Residue replacements in an antibody Fv against gamma-SNAP

The target is gamma-soluble NSF attachment protein, or gamma-SNAP, possibly just one domain of it. The site is an exposed loop together with the helical surface beside it.

Target sequence: MAAQKINEGLEHLAKAEKYLKTGFLKWKPDYDSAASEYGKAAVAFKNAKQFEQAKDACLREAVAHENNRALFHAAKAYEQAGMMLKVSNTVSKWLWRYSELANS

Starting Fv: VH: QVQLVQSGAEVKKPGSSVKVSCRASGGTFSDYPFSWVRQAPGQGLEWMGGIDPESGSTHYAQKFQGRVTITADASTSTAYMELSSLRSEDTAVYYCARFTGYYDLFSGRYIRAMDYWGQGTLVTVSS VL: AIRMTQSPSSVSASVGDRVTITCRASQSIGYELAWYQQKPGKAPKLLIYSADRLESGVPSRFSGSGSGTDFTLTISSLQPEDFATYYCQQNDDSDLTFGPGTKVDIK

Predicted starting complex, target first:
Amino acid sequence: MAAQKINEGLEHLAKAEKYLKTGFLKWKPDYDSAASEYGKAAVAFKNAKQFEQAKDACLREAVAHENNRALFHAAKAYEQAGMMLKVSNTVSKWLWRYSELANS
Amino acid sequence: QVQLVQSGAEVKKPGSSVKVSCRASGGTFSDYPFSWVRQAPGQGLEWMGGIDPESGSTHYAQKFQGRVTITADASTSTAYMELSSLRSEDTAVYYCARFTGYYDLFSGRYIRAMDYWGQGTLVTVSS
Amino acid sequence: AIRMTQSPSSVSASVGDRVTITCRASQSIGYELAWYQQKPGKAPKLLIYSADRLESGVPSRFSGSGSGTDFTLTISSLQPEDFATYYCQQNDDSDLTFGPGTKVDIK
Repeated sequence: MAAQKINEGLEHLAKAEKYLKTGFLKWKPDYDSAASEYGKAAVAFKNAKQFEQAKDACLREAVAHENNRALFHAAKAYEQAGMMLKVSNTVSKWLWRYSELANS
Repeated sequence: QVQLVQSGAEVKKPGSSVKVSCRASGGTFSDYPFSWVRQAPGQGLEWMGGIDPESGSTHYAQKFQGRVTITADASTSTAYMELSSLRSEDTAVYYCARFTGYYDLFSGRYIRAMDYWGQGTLVTVSS
Repeated sequence: AIRMTQSPSSVSASVGDRVTITCRASQSIGYELAWYQQKPGKAPKLLIYSADRLESGVPSRFSGSGSGTDFTLTISSLQPEDFATYYCQQNDDSDLTFGPGTKVDIK
């Protein structure tokens, strides 16, 4: 179940990267489609509790929106990245606190 | 492990044509453009043209426009380069190379290079 | 098409030497430059892409720098396997062009 959702996240990352590919002519990247796939990857990683990967996907989504000059959507994606970081930091602080108590 | 394997050496007479093949393995053929680059004996590298296998779109160096035809067959993962009206100065080693190109979101740079090369095919044109 | 030049055309150097090769474009190409190494009888090998990015598996003694029209490939401490010809190549135009090459030989 977690492994399946991780694979979904990786597949969406690969799709996003494909929208950033160019041919011999330097085509303008399809930033909208890349951002959409990065968002789907973030959701899949969040559902798999891979909060670092979810955060990274949100950051990539945000930067894709910035490249597209879609600043409202970029701000929303940065907010989601912050939420993923906050959850990760909370878990880390809990583990650190338990470690401190065990050593005392 | 992308691997590009080219057809064997050829000896041709002036005025004829040559068709060199390049079979790709270890990757998704349609995901990457392929280039053809030649090198005459003792000389530098010269880009001839390329193809995007998915769309079939081609682009040729101005020097070779009208004499070179580049094609691809996705079902066999093979790219082809045909050079017509051969002259002695077309004697060279002909390379195929995978072209990689993408936009790096964070740096804002296009990343473009020929990252995997075939072993080369010697074409000798002698009168 | 964008013309590329390289300097020097050849250099004689000893193992351990620092070798610097320059490449100049006839117009600004931003960072759209790659460097290739070619040994006799072998296909070229990608070393540097986007002017200053090291290809995977290439030793860290190789580095690239520059942007616009002037670019440099540096080998910080020449090794026996580095004796080869080095080509720059611009990727900014659809008609891709190589520099004429720089041969690095044993002194």

All structures and binding effects here come from evaluating computer models, and none is measured. Numbering runs sequentially along each chain. Antibody residues are marked heavy or light, and unmarked residues belong to the target.

At the start, heavy P33, W47 and F99 surround F24 in the target loop, while heavy Y103, L105 and F106 in CDR-H3 reach the helices. Each mutant is made from, and compared with, the best design so far, which we call the parent.

In the heavy P33D mutant, predicted recognition of the target is improved over the parent. The CDR-H1 proline only lies against F24. Aspartate keeps that contact and adds a salt bridge to K21 and a hydrogen bond to the F24 backbone, while CDR-H2 engages L25. Satisfying the loop's polar groups probably outweighs the loss of the bridge between heavy D31 and K18. This becomes the parent.

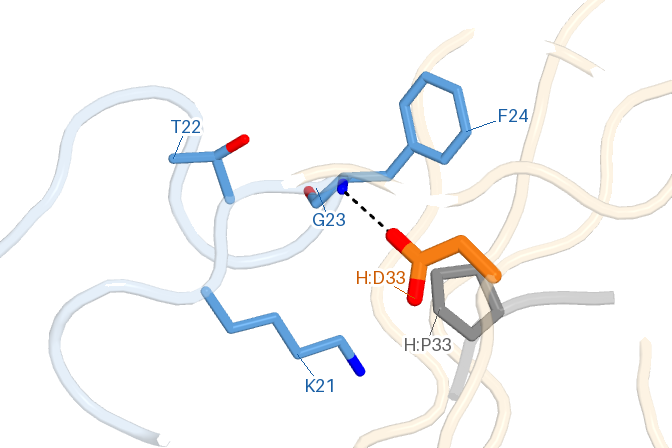
Heavy P33D beside K21 and F24, with the old side chain gray, the new one orange and target residues blue. In every panel, a dashed line is a polar contact in that particular model; the text follows the consensus of the predictions, so the two can differ.

With heavy G50E, computed affinity falls sharply. This CDR-H2 glycine just grazes F24. The mutant cannot be docked reliably, so there are no new contacts to read, though a carboxylate beside a buried phenyl ring would plausibly be costly.

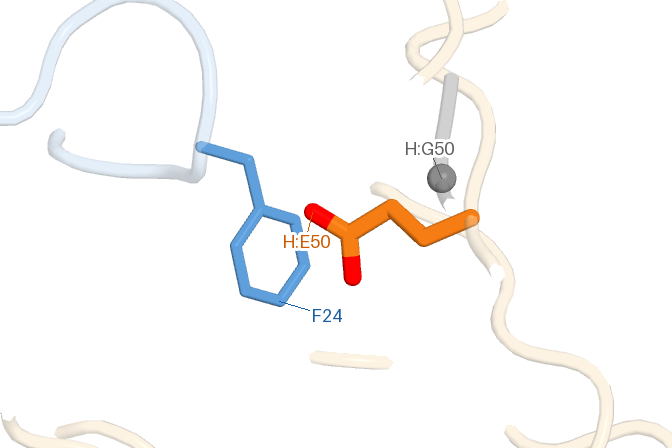
Heavy G50E with target F24.

Introducing heavy F99R is predicted to lower binding. The CDR-H3 phenylalanine contacts both F24 and W27. Arginine keeps F24 and hydrogen-bonds to the G23 backbone, but loses W27. A polar bond seems a poor exchange for an aromatic ring between these two hydrophobic residues.

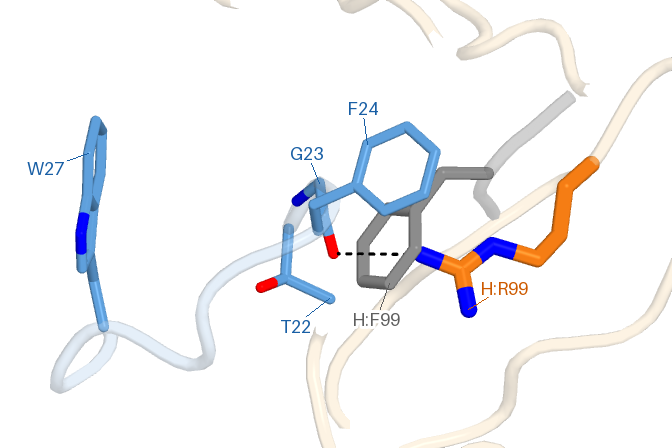
Heavy F99R with target G23, F24 and W27.

Relative to the parent, heavy G50I leaves the modelled association about the same. Isoleucine presses against F24 where glycine hardly reaches, but heavy W47 loses F24, and heavy D52 and S55 lose L25. Contacts appear to be traded without net gain, and glycine stays.

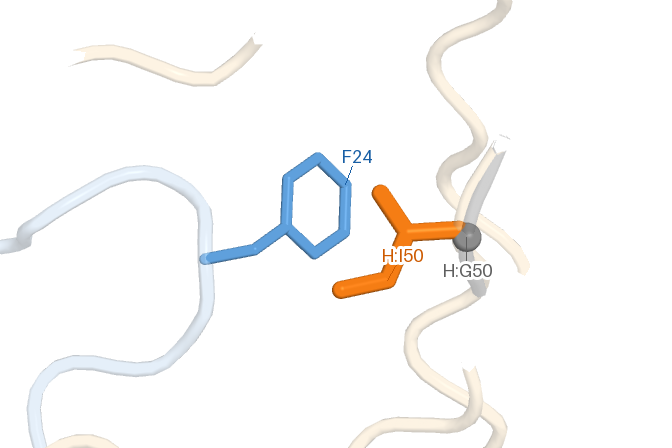
Heavy G50I with target F24, the old binder superposed on the new pose.

The heavy L105W mutant reduces predicted binding. Leucine sits in a hollow formed by L20, Y38, V63 and A64. Tryptophan lies against L59 and R60 instead, and the pose moves, suggesting that the indole is too large to enter.

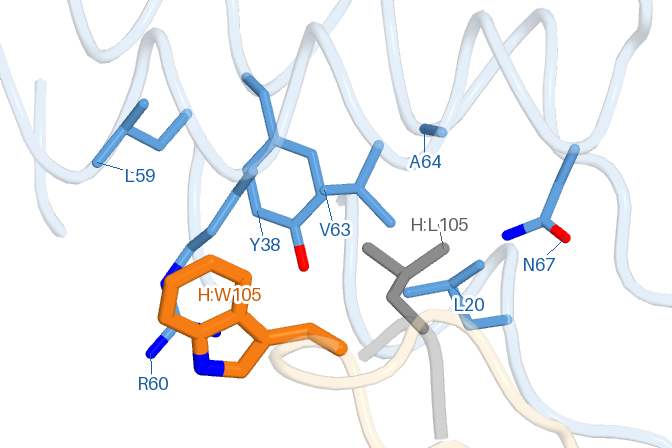
Heavy L105W among target L20, Y38, L59, R60, V63 and A64.

In the heavy F34L mutant, predicted recognition is about equal to the parent's. Both side chains at this CDR-H1 position are only marginally in contact with F24, so the interface has little to register. The parent is kept.

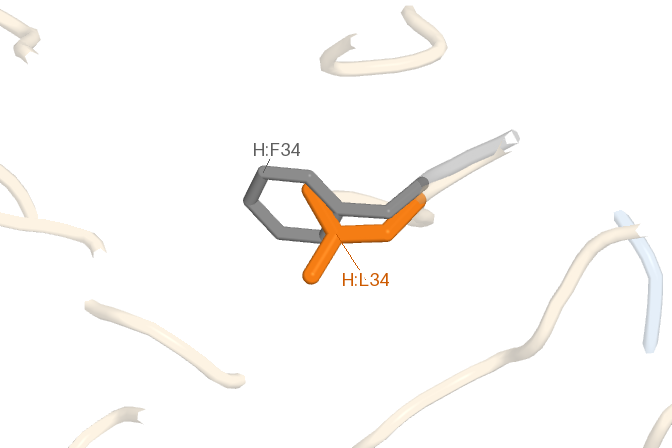
Heavy F34L, with no target residue near enough to draw.

With heavy L105I and F106M together, computed affinity rises. Isoleucine holds L20, V63 and A64, exchanging Y38 for R60. Methionine keeps the phenylalanine's contact with R60 but gives up V63. The pair may fit the helical surface more comfortably, but the contacts do not show why, or which replacement is responsible. Both go into the new parent.

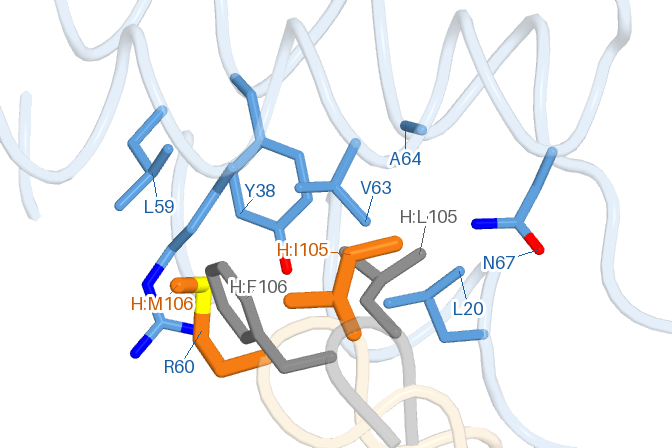
Heavy L105I and F106M with target L20, Y38, R60, V63 and A64.

Introducing heavy S30D should leave predicted binding essentially intact. Neither serine nor aspartate at this CDR-H1 position makes a lasting contact with the target, so the charge has no partner. We keep the serine.

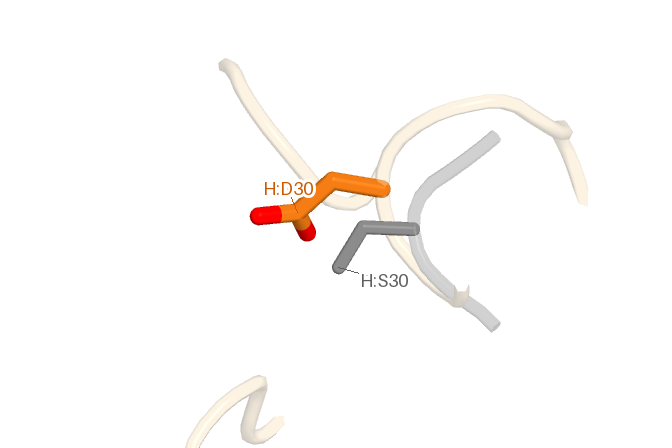
Heavy S30D, with no target residue within drawing range.

Relative to the parent, light L96F weakens the modelled association. The CDR-L3 leucine supports W27, whereas phenylalanine meets F24. Heavy D33 loses its backbone hydrogen bond and CDR-H2 loses contacts with L25, so the larger ring may be unseating the target loop.

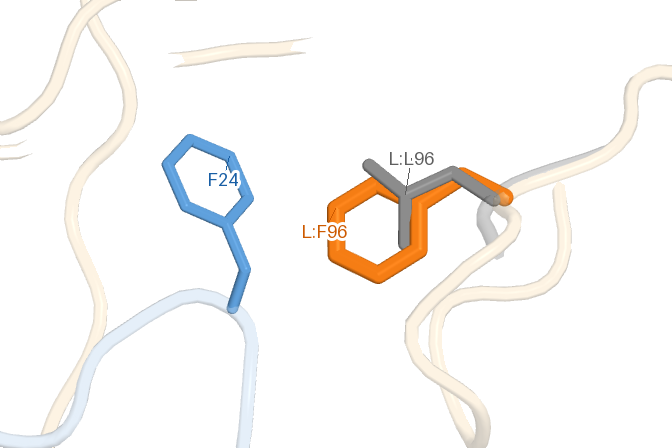
Light L96F with target F24, the old binder overlaid on the new pose.

The heavy G50Y mutant greatly reduces predicted binding. Tyrosine does reach F24, but heavy D52 and S55 leave L25, and heavy S57 loses its bond to the F24 backbone. The tolerated isoleucine also costs L25 contacts, so that alone cannot explain the drop. Apparently there is room for a moderate aliphatic group here, but not for a ring. The parent stands.

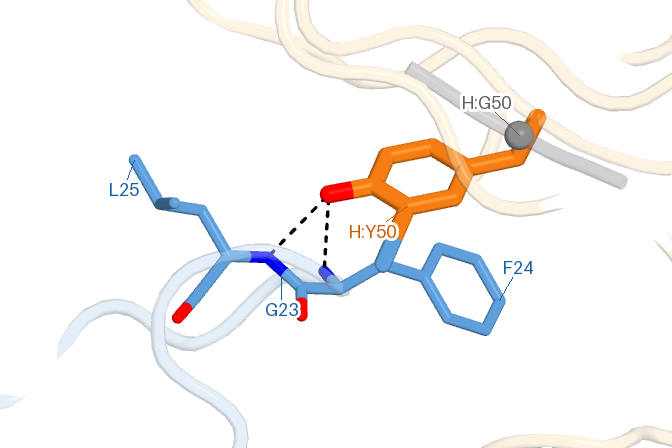
Heavy G50Y with target G23, F24 and L25.

In the heavy D33K mutant, predicted recognition is poorer than in the parent. Lysine lies along G23 and F24, but forms neither the salt bridge to K21 nor the hydrogen bond to the F24 backbone. Reversing the charge near a lysine-rich loop supports the idea that the carboxylate itself is useful.

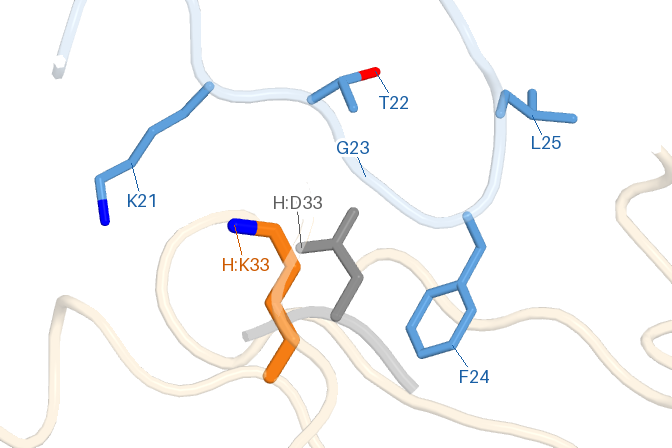
Heavy D33K with target K21, G23 and F24.

With heavy F99G and light N91I, computed affinity falls steeply. Glycine gives up W27 and scarcely reaches F24. In CDR-L3, the isoleucine contacts F24 where asparagine only brushed W27, and the pose changes. Removing the phenyl ring probably leaves a gap that isoleucine cannot fill, although the two effects are not separated.

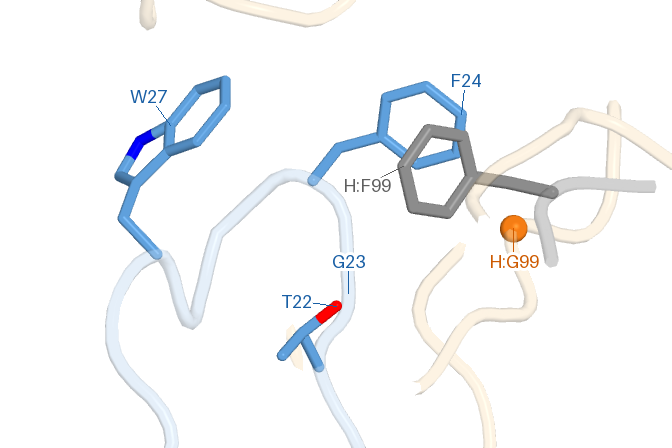
Heavy F99G with target F24 and W27.

Introducing heavy I105L with light N91W is predicted to lower binding. Leucine stays in the helical hollow, losing L20 but meeting Y31 and Y38. Tryptophan trades a faint contact with W27 for a faint one with F24, and heavy D33 loses its backbone hydrogen bond. Bulk near the loop may be the trouble, but the reversion to leucine could also contribute. Neither is kept.

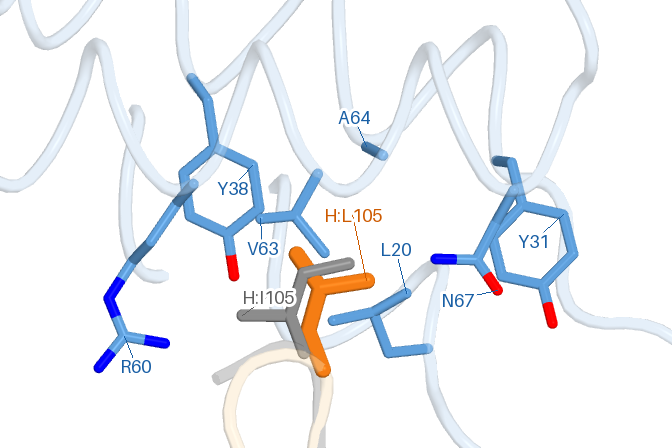
Heavy I105L with target L20, Y31, Y38, R60, V63 and A64.

Relative to the parent, heavy G108R strengthens the modelled association. This CDR-H3 glycine has no regular partner on the target. Arginine lies across V63, forms a salt bridge with E66 and hydrogen-bonds to Y78. Its long aliphatic stem and charged tip suit that mixed surface, and it seems to extend the interface without displacing anything. This is now the parent.

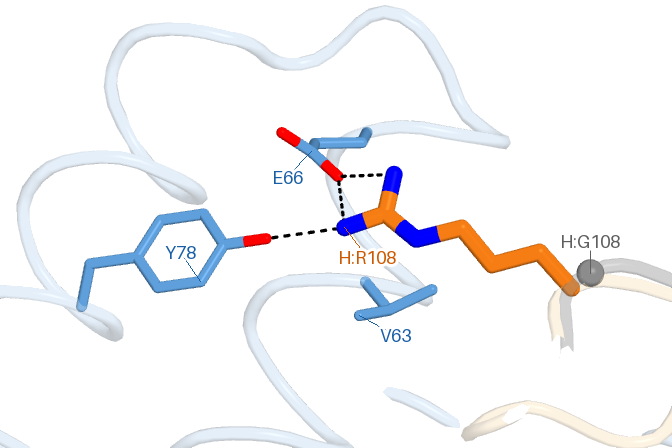
Heavy G108R with target V63, E66 and Y78.

The heavy G101N mutant reduces predicted binding severely. The CDR-H3 glycine makes a main-chain hydrogen bond with T22. Asparagine keeps it and adds further bonding and packing to T22, yet heavy D33 loses its bond to F24, and heavy D52 and S55 lose L25. Perhaps the close backbone approach leaves no room for a side chain unless the loop moves. Glycine stays.

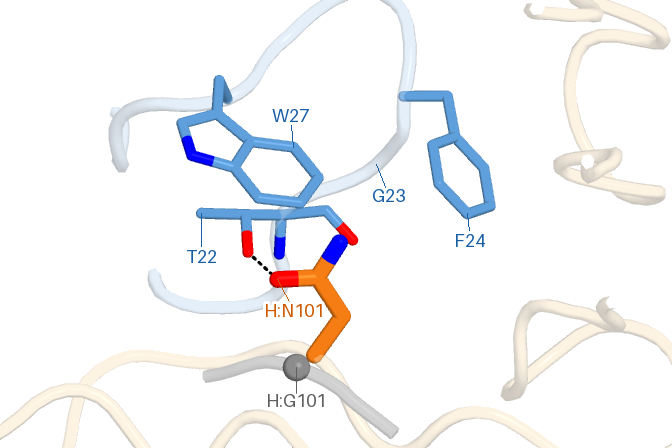
Heavy G101N with target T22, G23, F24 and W27.

In the heavy Y32D mutant, predicted recognition roughly matches the parent's. The CDR-H1 tyrosine only skims K21, and aspartate makes no persistent contact. Being near a lysine is apparently not enough to form a salt bridge, and the tyrosine is retained.

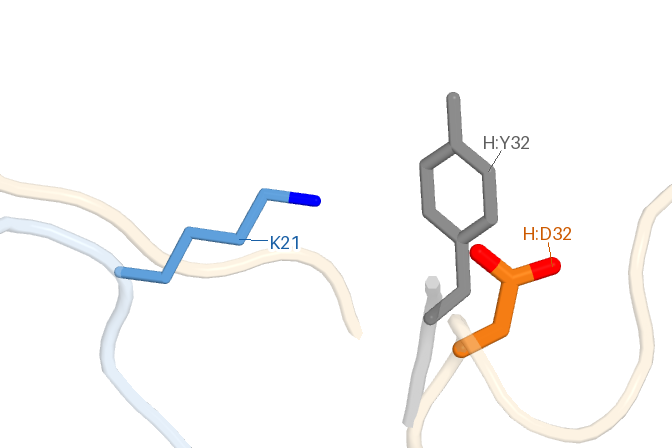
Heavy Y32D with target K21.

With heavy S35Y, computed affinity falls. The CDR-H1 serine is at the fringe of F24, and tyrosine makes only glancing contact with F24 and W27. Heavy W47 loses F24 and the CDR-H2 contacts rearrange, so the ring probably disturbs the pocket without adding useful packing.

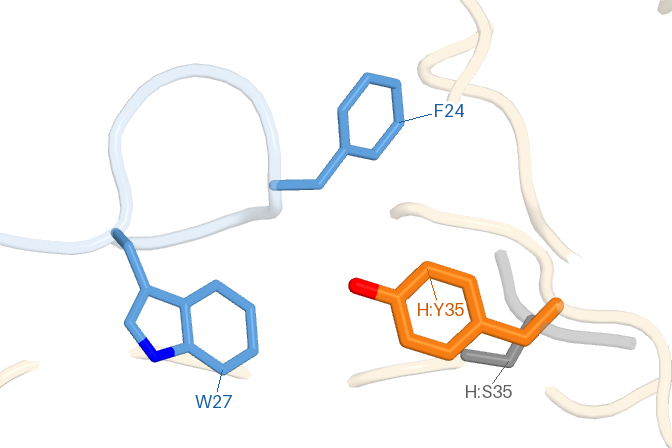
Heavy S35Y with target F24 and W27.

Introducing heavy Y102R with heavy I105V leaves predicted binding about where it was. Heavy position 102 bonds to T22 through its backbone, which arginine does just as tyrosine did. Valine keeps Y38, R60 and V63 but no longer reaches L20 or A64. Both changes may be tolerated, or their effects may cancel. The parent is unchanged.

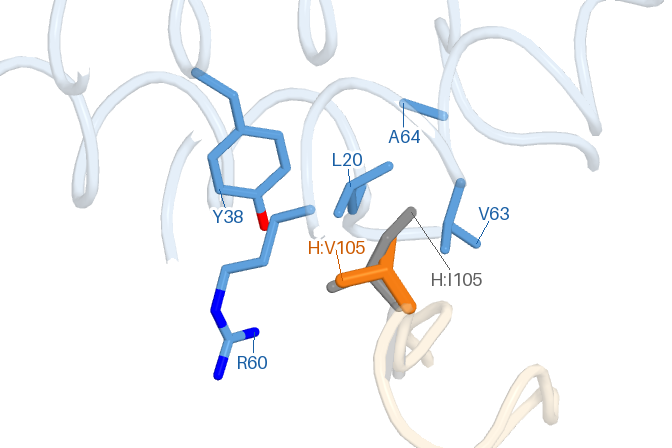
Heavy I105V with target L20, Y38, R60, V63 and A64.

The best design overall carries heavy P33D, L105I, F106M and G108R, with the light chain untouched. It is predicted to bind far better than the starting Fv, and its interface is modelled with confidence.

Final Fv: VH: QVQLVQSGAEVKKPGSSVKVSCRASGGTFSDYDFSWVRQAPGQGLEWMGGIDPESGSTHYAQKFQGRVTITADASTSTAYMELSSLRSEDTAVYYCARFTGYYDIMSRRYIRAMDYWGQGTLVTVSS VL: AIRMTQSPSSVSASVGDRVTITCRASQSIGYELAWYQQKPGKAPKLLIYSADRLESGVPSRFSGSGSGTDFTLTISSLQPEDFATYYCQQNDDSDLTFGPGTKVDIK

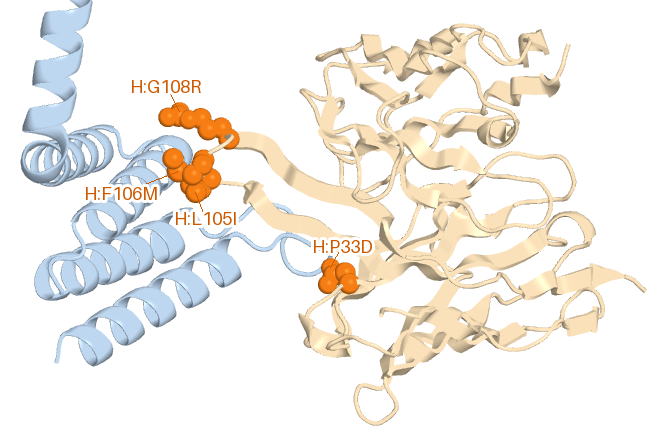
The final complex, with the target pale blue, the binder pale orange and the side chains that differ from the start as orange spheres.

At the target loop, the predictions favor a snug hydrophobic seat for F24 and W27, built from heavy W47, heavy F99 and light L96, with CDR-H2 resting against L25. They favor aspartate at heavy 33, whose hydrogen bond to the F24 backbone persists in the final model although its salt bridge to K21 does not. They also favor glycine at heavy 101, where the main chain meets T22.

On the helices, they favor a medium-sized aliphatic residue at heavy 105, with isoleucine there and methionine at heavy 106 the preferred pair, and arginine at heavy 108 to reach E66 and Y78. Heavy Y103 links the two regions through L20, P29, Y31 and N67 and is never varied, while the replacements at heavy 30, 32 and 34 make little difference.

The predictions disfavor new aromatic bulk around F24, at heavy 35, heavy 50 or light 96, and tryptophan at heavy 105. They also argue against glutamate at heavy 50 and positive charge at heavy 33 or 99. Added contacts appear worthwhile only when the target loop keeps its seat.